User: The target is a GIY-YIG nuclease family protein from Bradyrhizobium, possibly just one domain of it, and the starting binder is an antibody Fv. Numbering runs sequentially along each chain shown.
Target sequence: MPPYHQRDLQRQSEVPGPLVYLISTDNPEFVKIGFTTRLEGRLKSLQTASHVEPTVHLTIPGTVSLERELHRRFEAARYNREWFRLTEEIKTFIAAEGRG
Starting heavy and light chains: VH: QVQLVQSGGEVKKPGASVKVSCKASGYTFKNSEYSWVRQAPGQGLEWMGWIYPFFELTNYEQKFQGRVTMTTDTSTGTAYMELRSLTSDDTAVYYCARDEKPPYYYAIFIGMNVWGQGTTVTVSS VL: DIQLTQSPDSLAVSLGERATINCKSSQSLLSSRYGINSLAWYQQKPGQPPKLLIYWASKRFSGVPDRFSGSGSGTDFTLTISSLQAEDVAVYYCQQSRYLPDTFGGGTKVDIK

Predicted complex (target, then binder):
């Protein structure tokens, strides 16, 4: 018996944009906080560049203003541009926000 | 399909510890968490805590804080819950459960949709 | 912590009749960002682990018969079994996941009258 009712799930490629995403690739100590209107294309690009399937921690409905808010909130953890060290603050945010 | 297979039942004396394992058989997804829930004989469900395997980030119900430890081994797909300083009030069936979602699907936590069979822990002298 | 109060504690219903179970939360479970209520319903038969029936207050999980429906928003939620069958004899639990720690209601035992 499948564990999910597929009609209540939406493929991430079909999630209407805009959205903010938090993902990890080959180095689990870092998370990318980015904005996209087409998540599938972004994930494919990241998979190609990193040679690993990205781990999607969150997708959050929102615009570039939400992305900017999160960048400002987590500024102390910034590694470069859109990549952040995966601090306890960010982990706690991911866990809480994934609950809705 | 994912199944959660738990370690066998245990009889413990007061003051001892128990460590319950929960092995996922089948493919599991990195963005899912394990929850631990127990049920004393004739009683309701009691949430103990959860662990997010990717980070090993935990949250424990306050009554268990300090005597419970939840861990994972992602290489074997196994979650563990250790409960220390057992008393007779800890006699219960202990369940592990997951919110399993397929890759590339968007969903906020929906609930514990996969459950282990339960592990009976009996604490008696 | 969020308290979930289920009522009634037990319920006896004739086969084919409607069973109604209520769950009240001490705080709103509605997420304004996602537009969902983080409330689930579980069924547990003797000697078995719980099974997920309803999530986000009103969505039936895969394989759950149509006679099960969930409704409500905010703090007041209802599980309805529109035509009780013999296999529906079980204990039913609500569970919230909006605020850690997750909490369960006390359960409602449903029997055949």
């Amino acid at each position: 018996m499948p564990p999910y009712h597929q009609r209540d799930l939406q493929r991430q490629s079909e999630v209407p944009g805009p959205l903010v995403y938090l993902i990890s690739t080959d180095n689990p100590e870092f998370v990318k906080i980015g904005f996209t209107t087409r998540l599938e294309g972004r994930l494919k690009s990241l998979q190609t560049a990193s040679h690993v399937e990205p781990t999607v921690h969150l997708t959050i409905p929102g615009t570039v203003s939400l992305e900017r808010e999160l960048h400002r909130r987590f500024e102390a953890a910034r590694y470069n541009r859109e990549w952040f060290r995966l601090t306890e603050e960010i982990k706690t945010f991911i866990a809480a926000e994934g609950r809705g | 399909q994912v199944q959660l297979v738990q370690s066998g039942g245990e009889v413990k004396k007061p003051g001892a510890s128990v460590k319950v394992s929960c092995k996922a058989s089948g493919y599991t997804f990195k963005n899912s968490e394990y929850s631990w829930v127990r049920q004393a004989p004739g009683q309701g469900l009691e949430w103990m805590g959860w662990i997010y395997p990717f980070f090993e980030l935990t949250n424990y119900e306050q009554k268990f804080q300090g005597r419970v430890t939840m861990t994972t081994d992602t290489s074997t797909g196994t979650a563990y819950m250790e409960l220390r300083s057992l008393t007779s009030d800890d006699t219960a069936v202990y369940y592990c459960a997951r919110d399993e979602k397929p890759p590339y699907y968007y969903a906020i936590f929906i609930g514990m949709n996969v459950w282990g069979q339960g592990t009976t822990v009996t604490v008696s002298s | 912590d969020i308290q979930l109060t289920q009522s009634p504690d037990s319920l006896a219903v004739s086969l084919g009749e409607r069973a109604t179970i209520n769950c009240k939360s001490s705080q709103s479970l509605l997420s304004s960002r996602y537009g969902i209520n983080s409330l689930a319903w579980y069924q547990q038969k003797p000697g078995q682990p719980p099974k997920l029936l309803i999530y986000w207050a009103s969505k039936r999980f895969s394989g759950v018969p149509d006679r099960f429906s969930g409704s409500g928003s905010g703090t007041d939620f209802t599980l309805t079994i529109s035509s009780l069958q013999a296999e529906d004899v079980a204990v039913y639990y609500c569970q919230q996941s909006r605020y850690l720690p997750d909490t369960f209601g006390g359960g409602t035992k449903v029997d055949i009258k």
Where does the binder sit, and what holds it there?

Expert: It covers the target's N-terminal stretch around Y4 and L9, the strand from T55 to P61, and the C-terminal stretch from K91 to G100. That surface mixes oily residues (L9, I60, I94) with charged ones (K91, E97, R99). Heavy-chain F54 and F55 pack across T55, H57, L86, K91 and I94, while heavy-chain E33 pairs with R99. Light-chain R33 and Y34 reach I60, P61 and E97, and light-chain D102 also pairs with R99. These poses and rankings come from structure prediction, not from measurement, so whether any of these designs really binds is unknown.

User: Take the mutant with heavy-chain D99I + light-chain Y55T. What does it do?

Expert: Neither D99 nor Y55 has a steady contact with the target. The pair is predicted to be harmless: the mutant ranks level with the template, which stays as it was. I99 and T55 don't touch the target steadily either, which probably explains the flat result. The pose does shift, with the side chain of heavy-chain K101 gaining an H-bond to the backbone of the target's H57 and heavy-chain K30 losing its packing on T55.

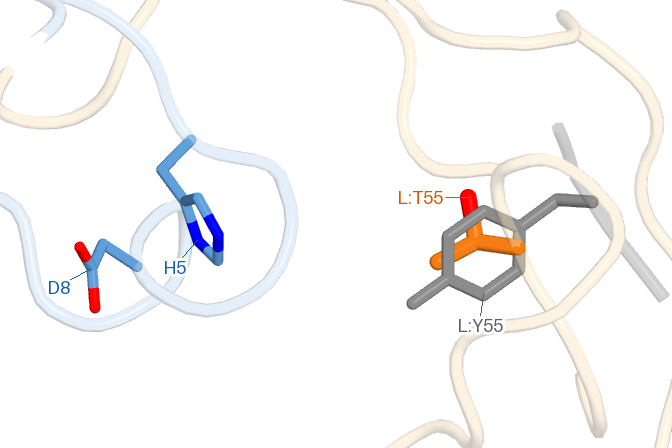
Close-up of light-chain Y55T near target residues H5 and D8, with the old side chain gray, the new one orange and the target's residues blue. Here and below, any dashes link polar atoms that lie close in one sampled model; the description keeps to bonds found in a majority of the models.

User: And heavy-chain F55M + Y104R + Y105F with light-chain D102I?

Expert: In the template, F55 packs on the target's H57, L86, K91 and I94, Y104 on L43, and Y105 on Q10 and R11 with an H-bond to R11. D102 forms a salt bridge with R99. Predicted binding is weaker, so the template is kept. M55 loses H57 but holds the other three, R104 forms a salt bridge with E40, F105 moves to E14 and V15, and I102 touches nothing steadily. With losses and gains mixed, the contacts don't show which edit hurts.

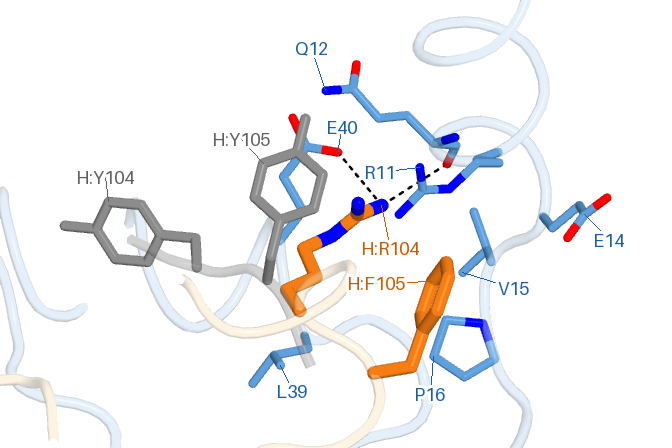
Close-up of heavy-chain Y104R and Y105F, the old binder laid onto the new pose, with target residues R11, Q12, E14, V15, P16, L39 and E40.

User: What about heavy-chain P102V + light-chain Y34I?

Expert: P102 packs on the target's Y4 and L9. Y34 packs on P61 and G100 and H-bonds to E97. Predicted affinity falls sharply, and the template stands. The model no longer settles on a reliable pose, so there are no new contacts to read. One plausible cost is that isoleucine has no hydroxyl to H-bond with E97, though P102V could also contribute.

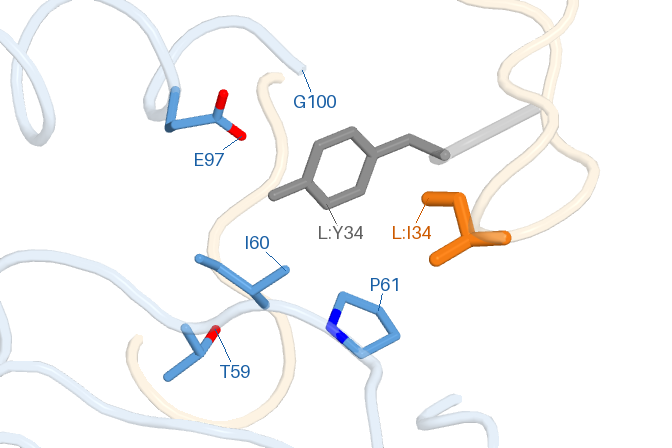
Close-up of light-chain Y34I with target residues T59, I60, P61, E97 and G100.

User: Now heavy-chain F55L + Y104R with light-chain R98K + D102A?

Expert: The old F55, Y104 and D102 contacts are those already described; the R98 side chain H-bonds to the backbone of the target's G100. This mutant ranks better, and all four edits enter the template. L55 packs on L86, K91 and I94, and its backbone H-bonds to K91. R104 forms a salt bridge with E40, K98 makes a backbone H-bond to R99, and A102 has no steady contact. Heavy-chain E33 loses its salt bridge with R99. The opposite charges of R104 and E40 may help, but the same pairing appeared in a weaker mutant, so it isn't enough alone.

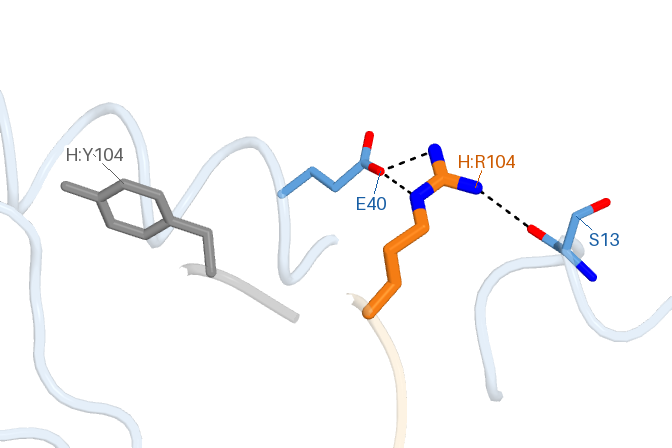
Close-up of heavy-chain Y104R, the old binder laid onto the new pose, with target residues S13 and E40.

User: How does heavy-chain L55V + light-chain S97D fare?

Expert: L55 has the contacts just listed, and S97 only grazes the target's R99. Together the edits are predicted to destabilize the complex badly, so neither is carried forward. No dependable pose emerges. Valine is shorter than leucine and may not reach the same oily surface, but S97D isn't ruled out.

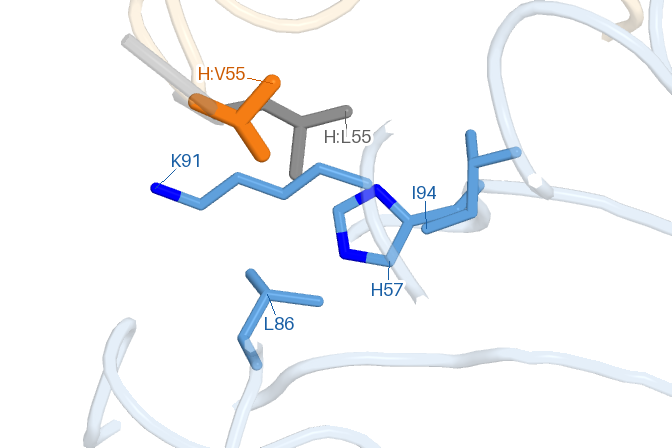
Close-up of heavy-chain L55V with target residues H57, L86, K91 and I94.

User: Heavy-chain F54V + A107N?

Expert: F54 packs on the target's S24, P28, T55, H57 and L86. A107 packs on L58 and makes a backbone H-bond to T59. The mutant ranks worse, and the template is unchanged. V54 merely brushes T55 and H57. N107 still packs on L58, but its side chain now H-bonds to the backbone of H57 in place of the T59 bond. Valine is probably too small to cover what the phenylalanine ring covered.

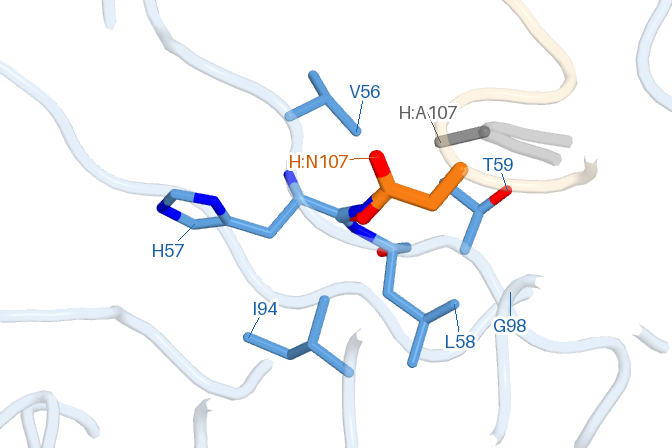
Close-up of heavy-chain A107N with target residues V56, H57, L58, T59, I94 and G98.

User: Heavy-chain W50Y + light-chain S38N?

Expert: W50 barely meets the target's A95, while the S38 side chain H-bonds to the backbone of R99. Predicted binding is stronger, and both edits join the template. Y50 packs on R99, and N38 makes the same kind of bond as S38. Elsewhere, heavy-chain E33 regains its salt bridge with R99, heavy-chain E56 forms one with K91, and the K98 side chain H-bonds to the backbone of G100. Heavy-chain Y52 loses its H-bond to H57, and L55 its packing on L86. The added charge pairs may account for the gain, though neither edit is isolated.

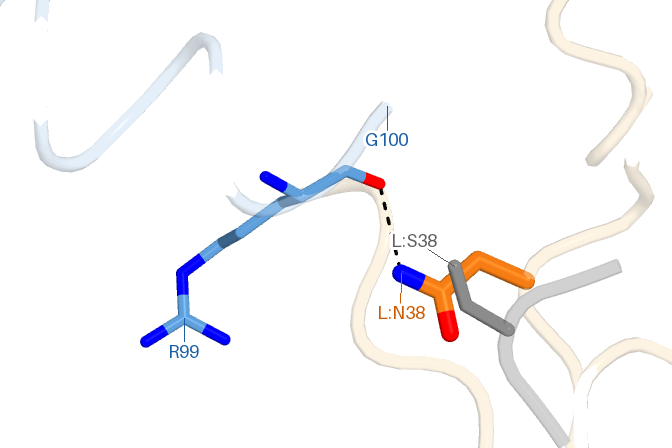
Close-up of light-chain S38N with target residues R99 and G100.

User: Heavy-chain Y105V + light-chain K98S?

Expert: Y105 now only skims the target's T59, and K98 holds the backbone of G100 through its side chain. Predicted affinity falls, so the template remains. V105 packs on E14, S98 just grazes R99, and heavy-chain Y106 loses P61. Serine is much shorter than lysine, which may explain the lost H-bond.

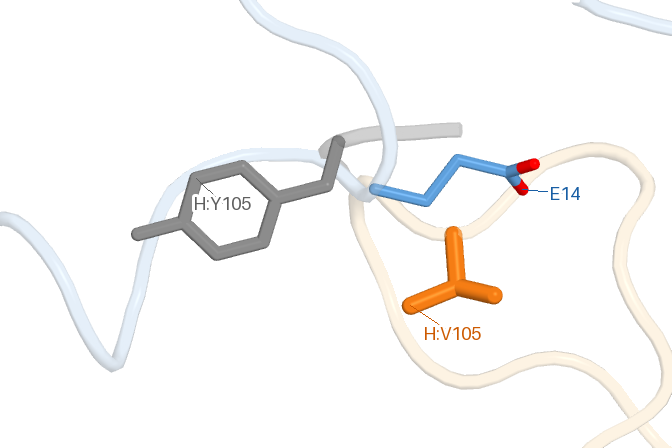
Close-up of heavy-chain Y105V, the old binder laid onto the new pose, with target residue E14.

User: Heavy-chain D99W + Y105A with light-chain Y34L + S97D?

Expert: D99 has no steady contact, and Y105 and S97 only skim T59 and R99. Y34 does far more, packing on the target's I60, P61, E97 and G100 and H-bonding to E97. The combination is predicted to be very harmful, and none of it is kept. The pose can't be trusted, so the new contacts are unknown. Leucine can't replace tyrosine's H-bond, a likely cost among four edits that can't be separated.

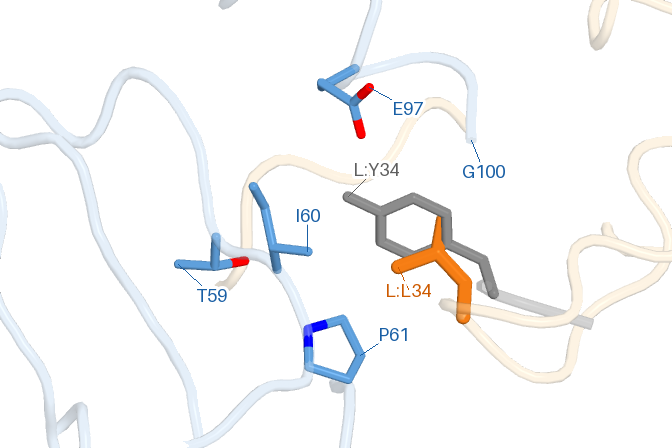
Close-up of light-chain Y34L with target residues T59, I60, P61, E97 and G100.

User: Heavy-chain F54Y + light-chain L100D?

Expert: F54 packs on the target's P28, T55, H57 and L86, and L100 packs on R99. The mutant ranks far worse, leaving the template alone. Y54 keeps P28, T55 and H57 and adds S24, but loses L86. D100 hardly meets R99, and heavy-chain Y106 loses P61. Aspartate is smaller than leucine and gives up its packing, so L100D is a reasonable suspect, not a proven one.

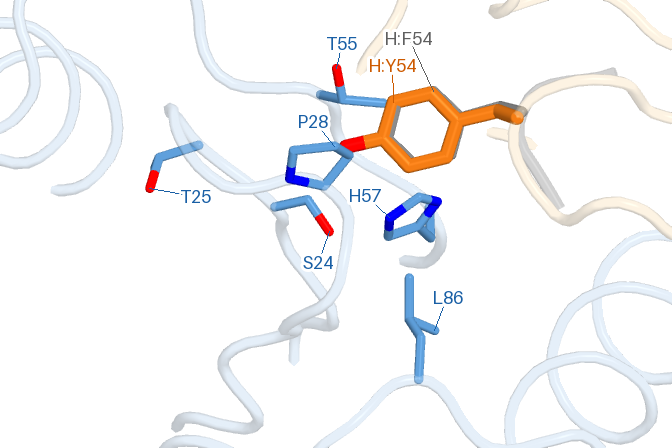
Close-up of heavy-chain F54Y with target residues S24, T25, P28, T55, H57 and L86.

User: Heavy-chain F54Q + L55E?

Expert: F54 has the contacts just given, while L55 packs on the target's K91 and I94 and makes a backbone H-bond to K91. Predicted binding is much weaker, and the template holds. No clear pose survives. Both edits put polar or charged groups where oily side chains had packed, which is probably the problem.

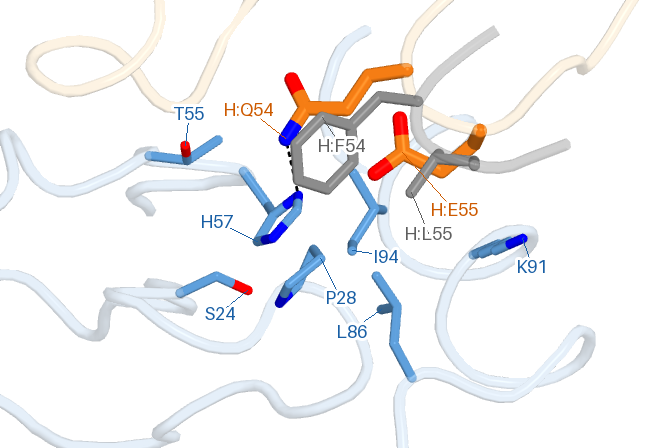
Close-up of heavy-chain L55E and F54Q with target residues S24, P28, T55, H57, L86, K91 and I94.

User: Heavy-chain E33Q + Y52R + L55D + L57T?

Expert: E33 forms a salt bridge with the target's R99, Y52 has no steady contact, L55 sits on K91 and I94, and L57 packs on K91. The set is predicted to destabilize the complex strongly, so all four are dropped. The docking is too uncertain to read. An acid at 55 suits neighboring I94 poorly, which may matter, but the blame can't be divided.

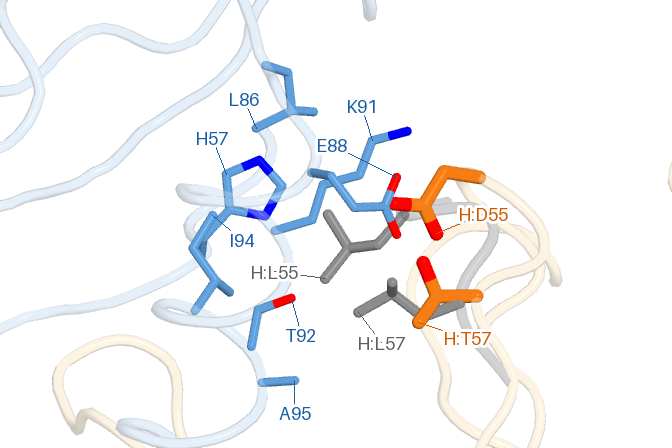
Close-up of heavy-chain L55D and L57T, the variant laid onto the earlier design's pose, with target residues H57, L86, E88, K91, T92, I94 and A95.

User: Heavy-chain L55F + P103F?

Expert: L55 holds K91 and I94 as before, and P103 has no steady contact. The mutant ranks worse, and the template stays. Yet F55 packs on the target's H57, L86, K91 and I94 and keeps the backbone H-bond to K91, while F103 packs on Q10. Against that, heavy-chain E56 loses its salt bridge with K91, and K98 its H-bond to G100. Those polar losses may outweigh the added packing.

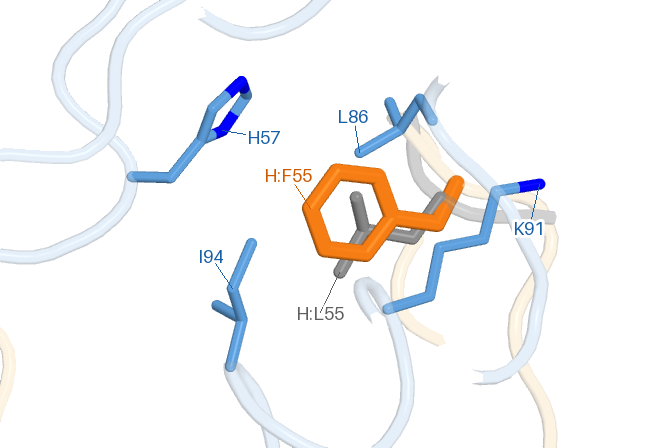
Close-up of heavy-chain L55F with target residues H57, L86, K91 and I94.

User: Heavy-chain F54L + Y105L + Y106I + F109V?

Expert: F54 covers P28, T55, H57 and L86, Y105 skims T59, and Y106 packs on the target's V15 and P61. F109 packs on G98 and shares a backbone-to-backbone H-bond with it. Predicted affinity drops steeply, and nothing is carried forward. The model finds no convincing pose. Four aromatic rings disappear at once, a likely loss of packing that can't be assigned to one position.

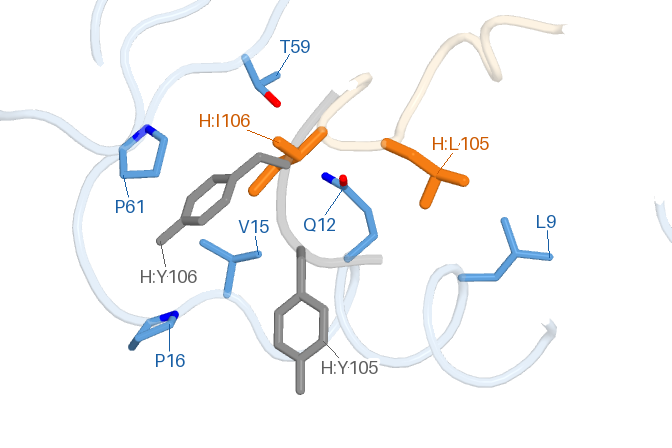
Close-up of heavy-chain Y106I and Y105L with target residues L9, Q12, V15, P16, T59 and P61.

User: Heavy-chain Y27R + light-chain Y34K?

Expert: Y27 packs on the target's P2, and Y34 on I60, P61, E97 and G100 with its H-bond to E97. Predicted binding is far weaker, so the template is retained. R27 has no steady contact. K34 keeps only a side-chain H-bond to the backbone of E97. Lysine has no ring to cover I60 and P61, which probably contributes.

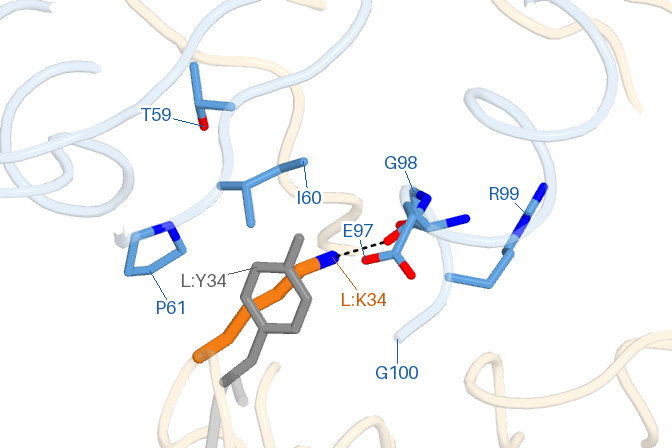
Close-up of light-chain Y34K with target residues T59, I60, P61, E97, G98, R99 and G100.

User: Heavy-chain L55D + A107F?

Expert: L55 sits on K91 and I94, while A107 packs on the target's L58 and H-bonds to T59 through its backbone. Together these edits are predicted to be severely harmful, and the template persists. The pose is unresolved. Phenylalanine may be too bulky for alanine's place, but L55D could be as much to blame.

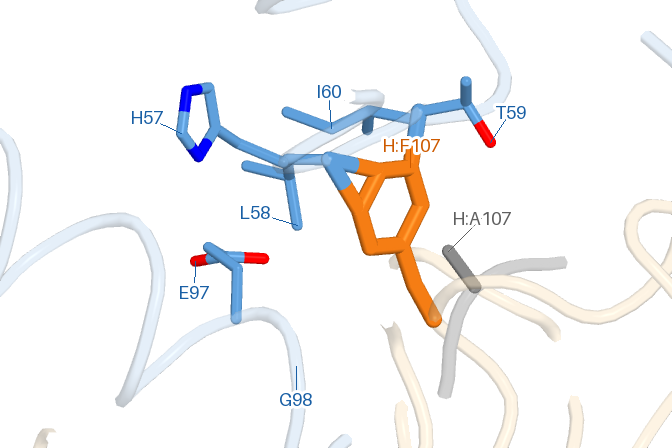
Close-up of heavy-chain A107F with target residues H57, L58, T59, I60, E97 and G98.

User: Heavy-chain A107I + light-chain Y34M?

Expert: A107 and Y34 start with the contacts already described. The mutant ranks far below the template, which doesn't change. Again no reliable pose appears. Methionine lacks both the ring and the hydroxyl of tyrosine, a likely cost, though the larger side chain at 107 may add to it.

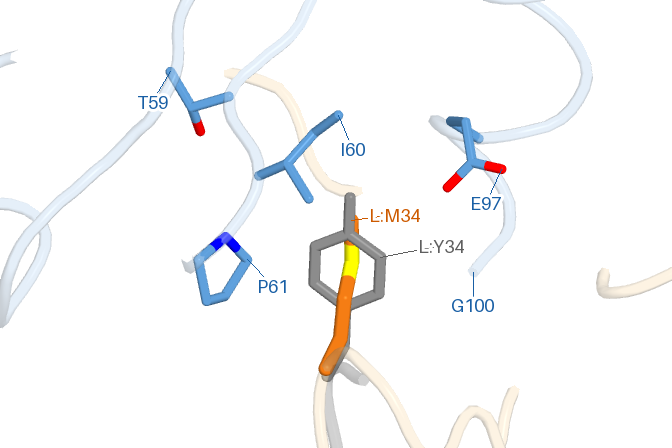
Close-up of light-chain Y34M with target residues T59, I60, P61, E97 and G100.

User: Heavy-chain F54Y + Y106P?

Expert: F54 packs on the target's P28, T55, H57 and L86, and Y106 on V15 and P61. The pair is predicted to stabilize the complex, and both edits enter the template. Y54 keeps all four of F54's contacts and adds S24. P106 only grazes Q12 and T59, but Y105 now packs on T59 and P61, and R104 gains L43. Y105 taking over P61 may offset what Y106 gave up.

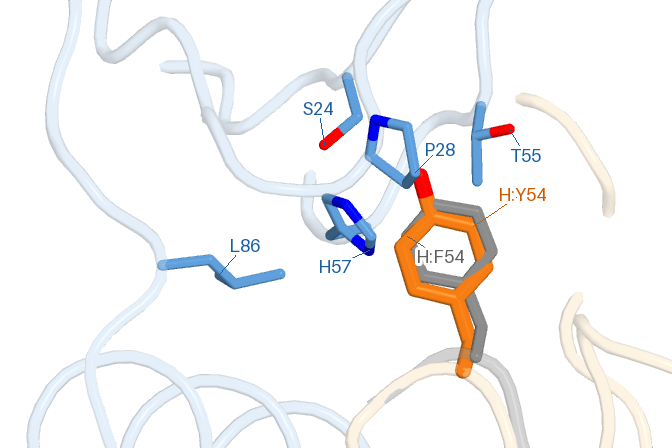
Close-up of heavy-chain F54Y with target residues S24, P28, T55, H57 and L86.

User: Which design is the overall best?

Expert: This last template, predicted to be far better than the start. It carries heavy-chain W50Y + F54Y + F55L + Y104R + Y106P and light-chain S38N + R98K + D102A.
Final heavy and light chains: VH: QVQLVQSGGEVKKPGASVKVSCKASGYTFKNSEYSWVRQAPGQGLEWMGYIYPYLELTNYEQKFQGRVTMTTDTSTGTAYMELRSLTSDDTAVYYCARDEKPPRYPAIFIGMNVWGQGTTVTVSS VL: DIQLTQSPDSLAVSLGERATINCKSSQSLLSSRYGINNLAWYQQKPGQPPKLLIYWASKRFSGVPDRFSGSGSGTDFTLTISSLQAEDVAVYYCQQSKYLPATFGGGTKVDIK

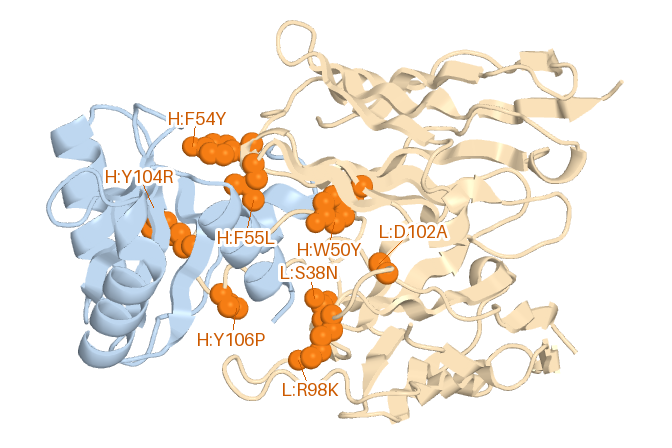
The whole final complex, with the target pale blue, the binder pale orange, and the side chains that differ from the start shown as orange spheres.

User: So what does this target want from a binder?

Expert: The predictions favor tyrosine at light-chain 34, where its ring packs on I60 and P61 and it H-bonds to E97. Isoleucine, leucine, lysine and methionine all sit in mutants that fall far, though always with other edits.

Heavy-chain 54 favors a large aromatic over T55, H57 and L86; valine, glutamine and leucine appear only in weaker mutants. Next to it, leucine at 55 suits K91 and I94. Valine and acids there go with steep falls, and methionine and phenylalanine with smaller ones.

At heavy-chain 104, arginine can pair with E40. Position 105 is best left as tyrosine, and 107 as small alanine, since every replacement tried there comes in a weaker mutant.

Around R99, the final design uses heavy-chain E33 and Y50 with light-chain N38 and L100. An acid at light-chain 100 looks risky, while the original D102 salt bridge seems dispensable. Light-chain 98 favors a long basic side chain that reaches G100. Because nearly every edit came with others, these are leanings to test, not rules.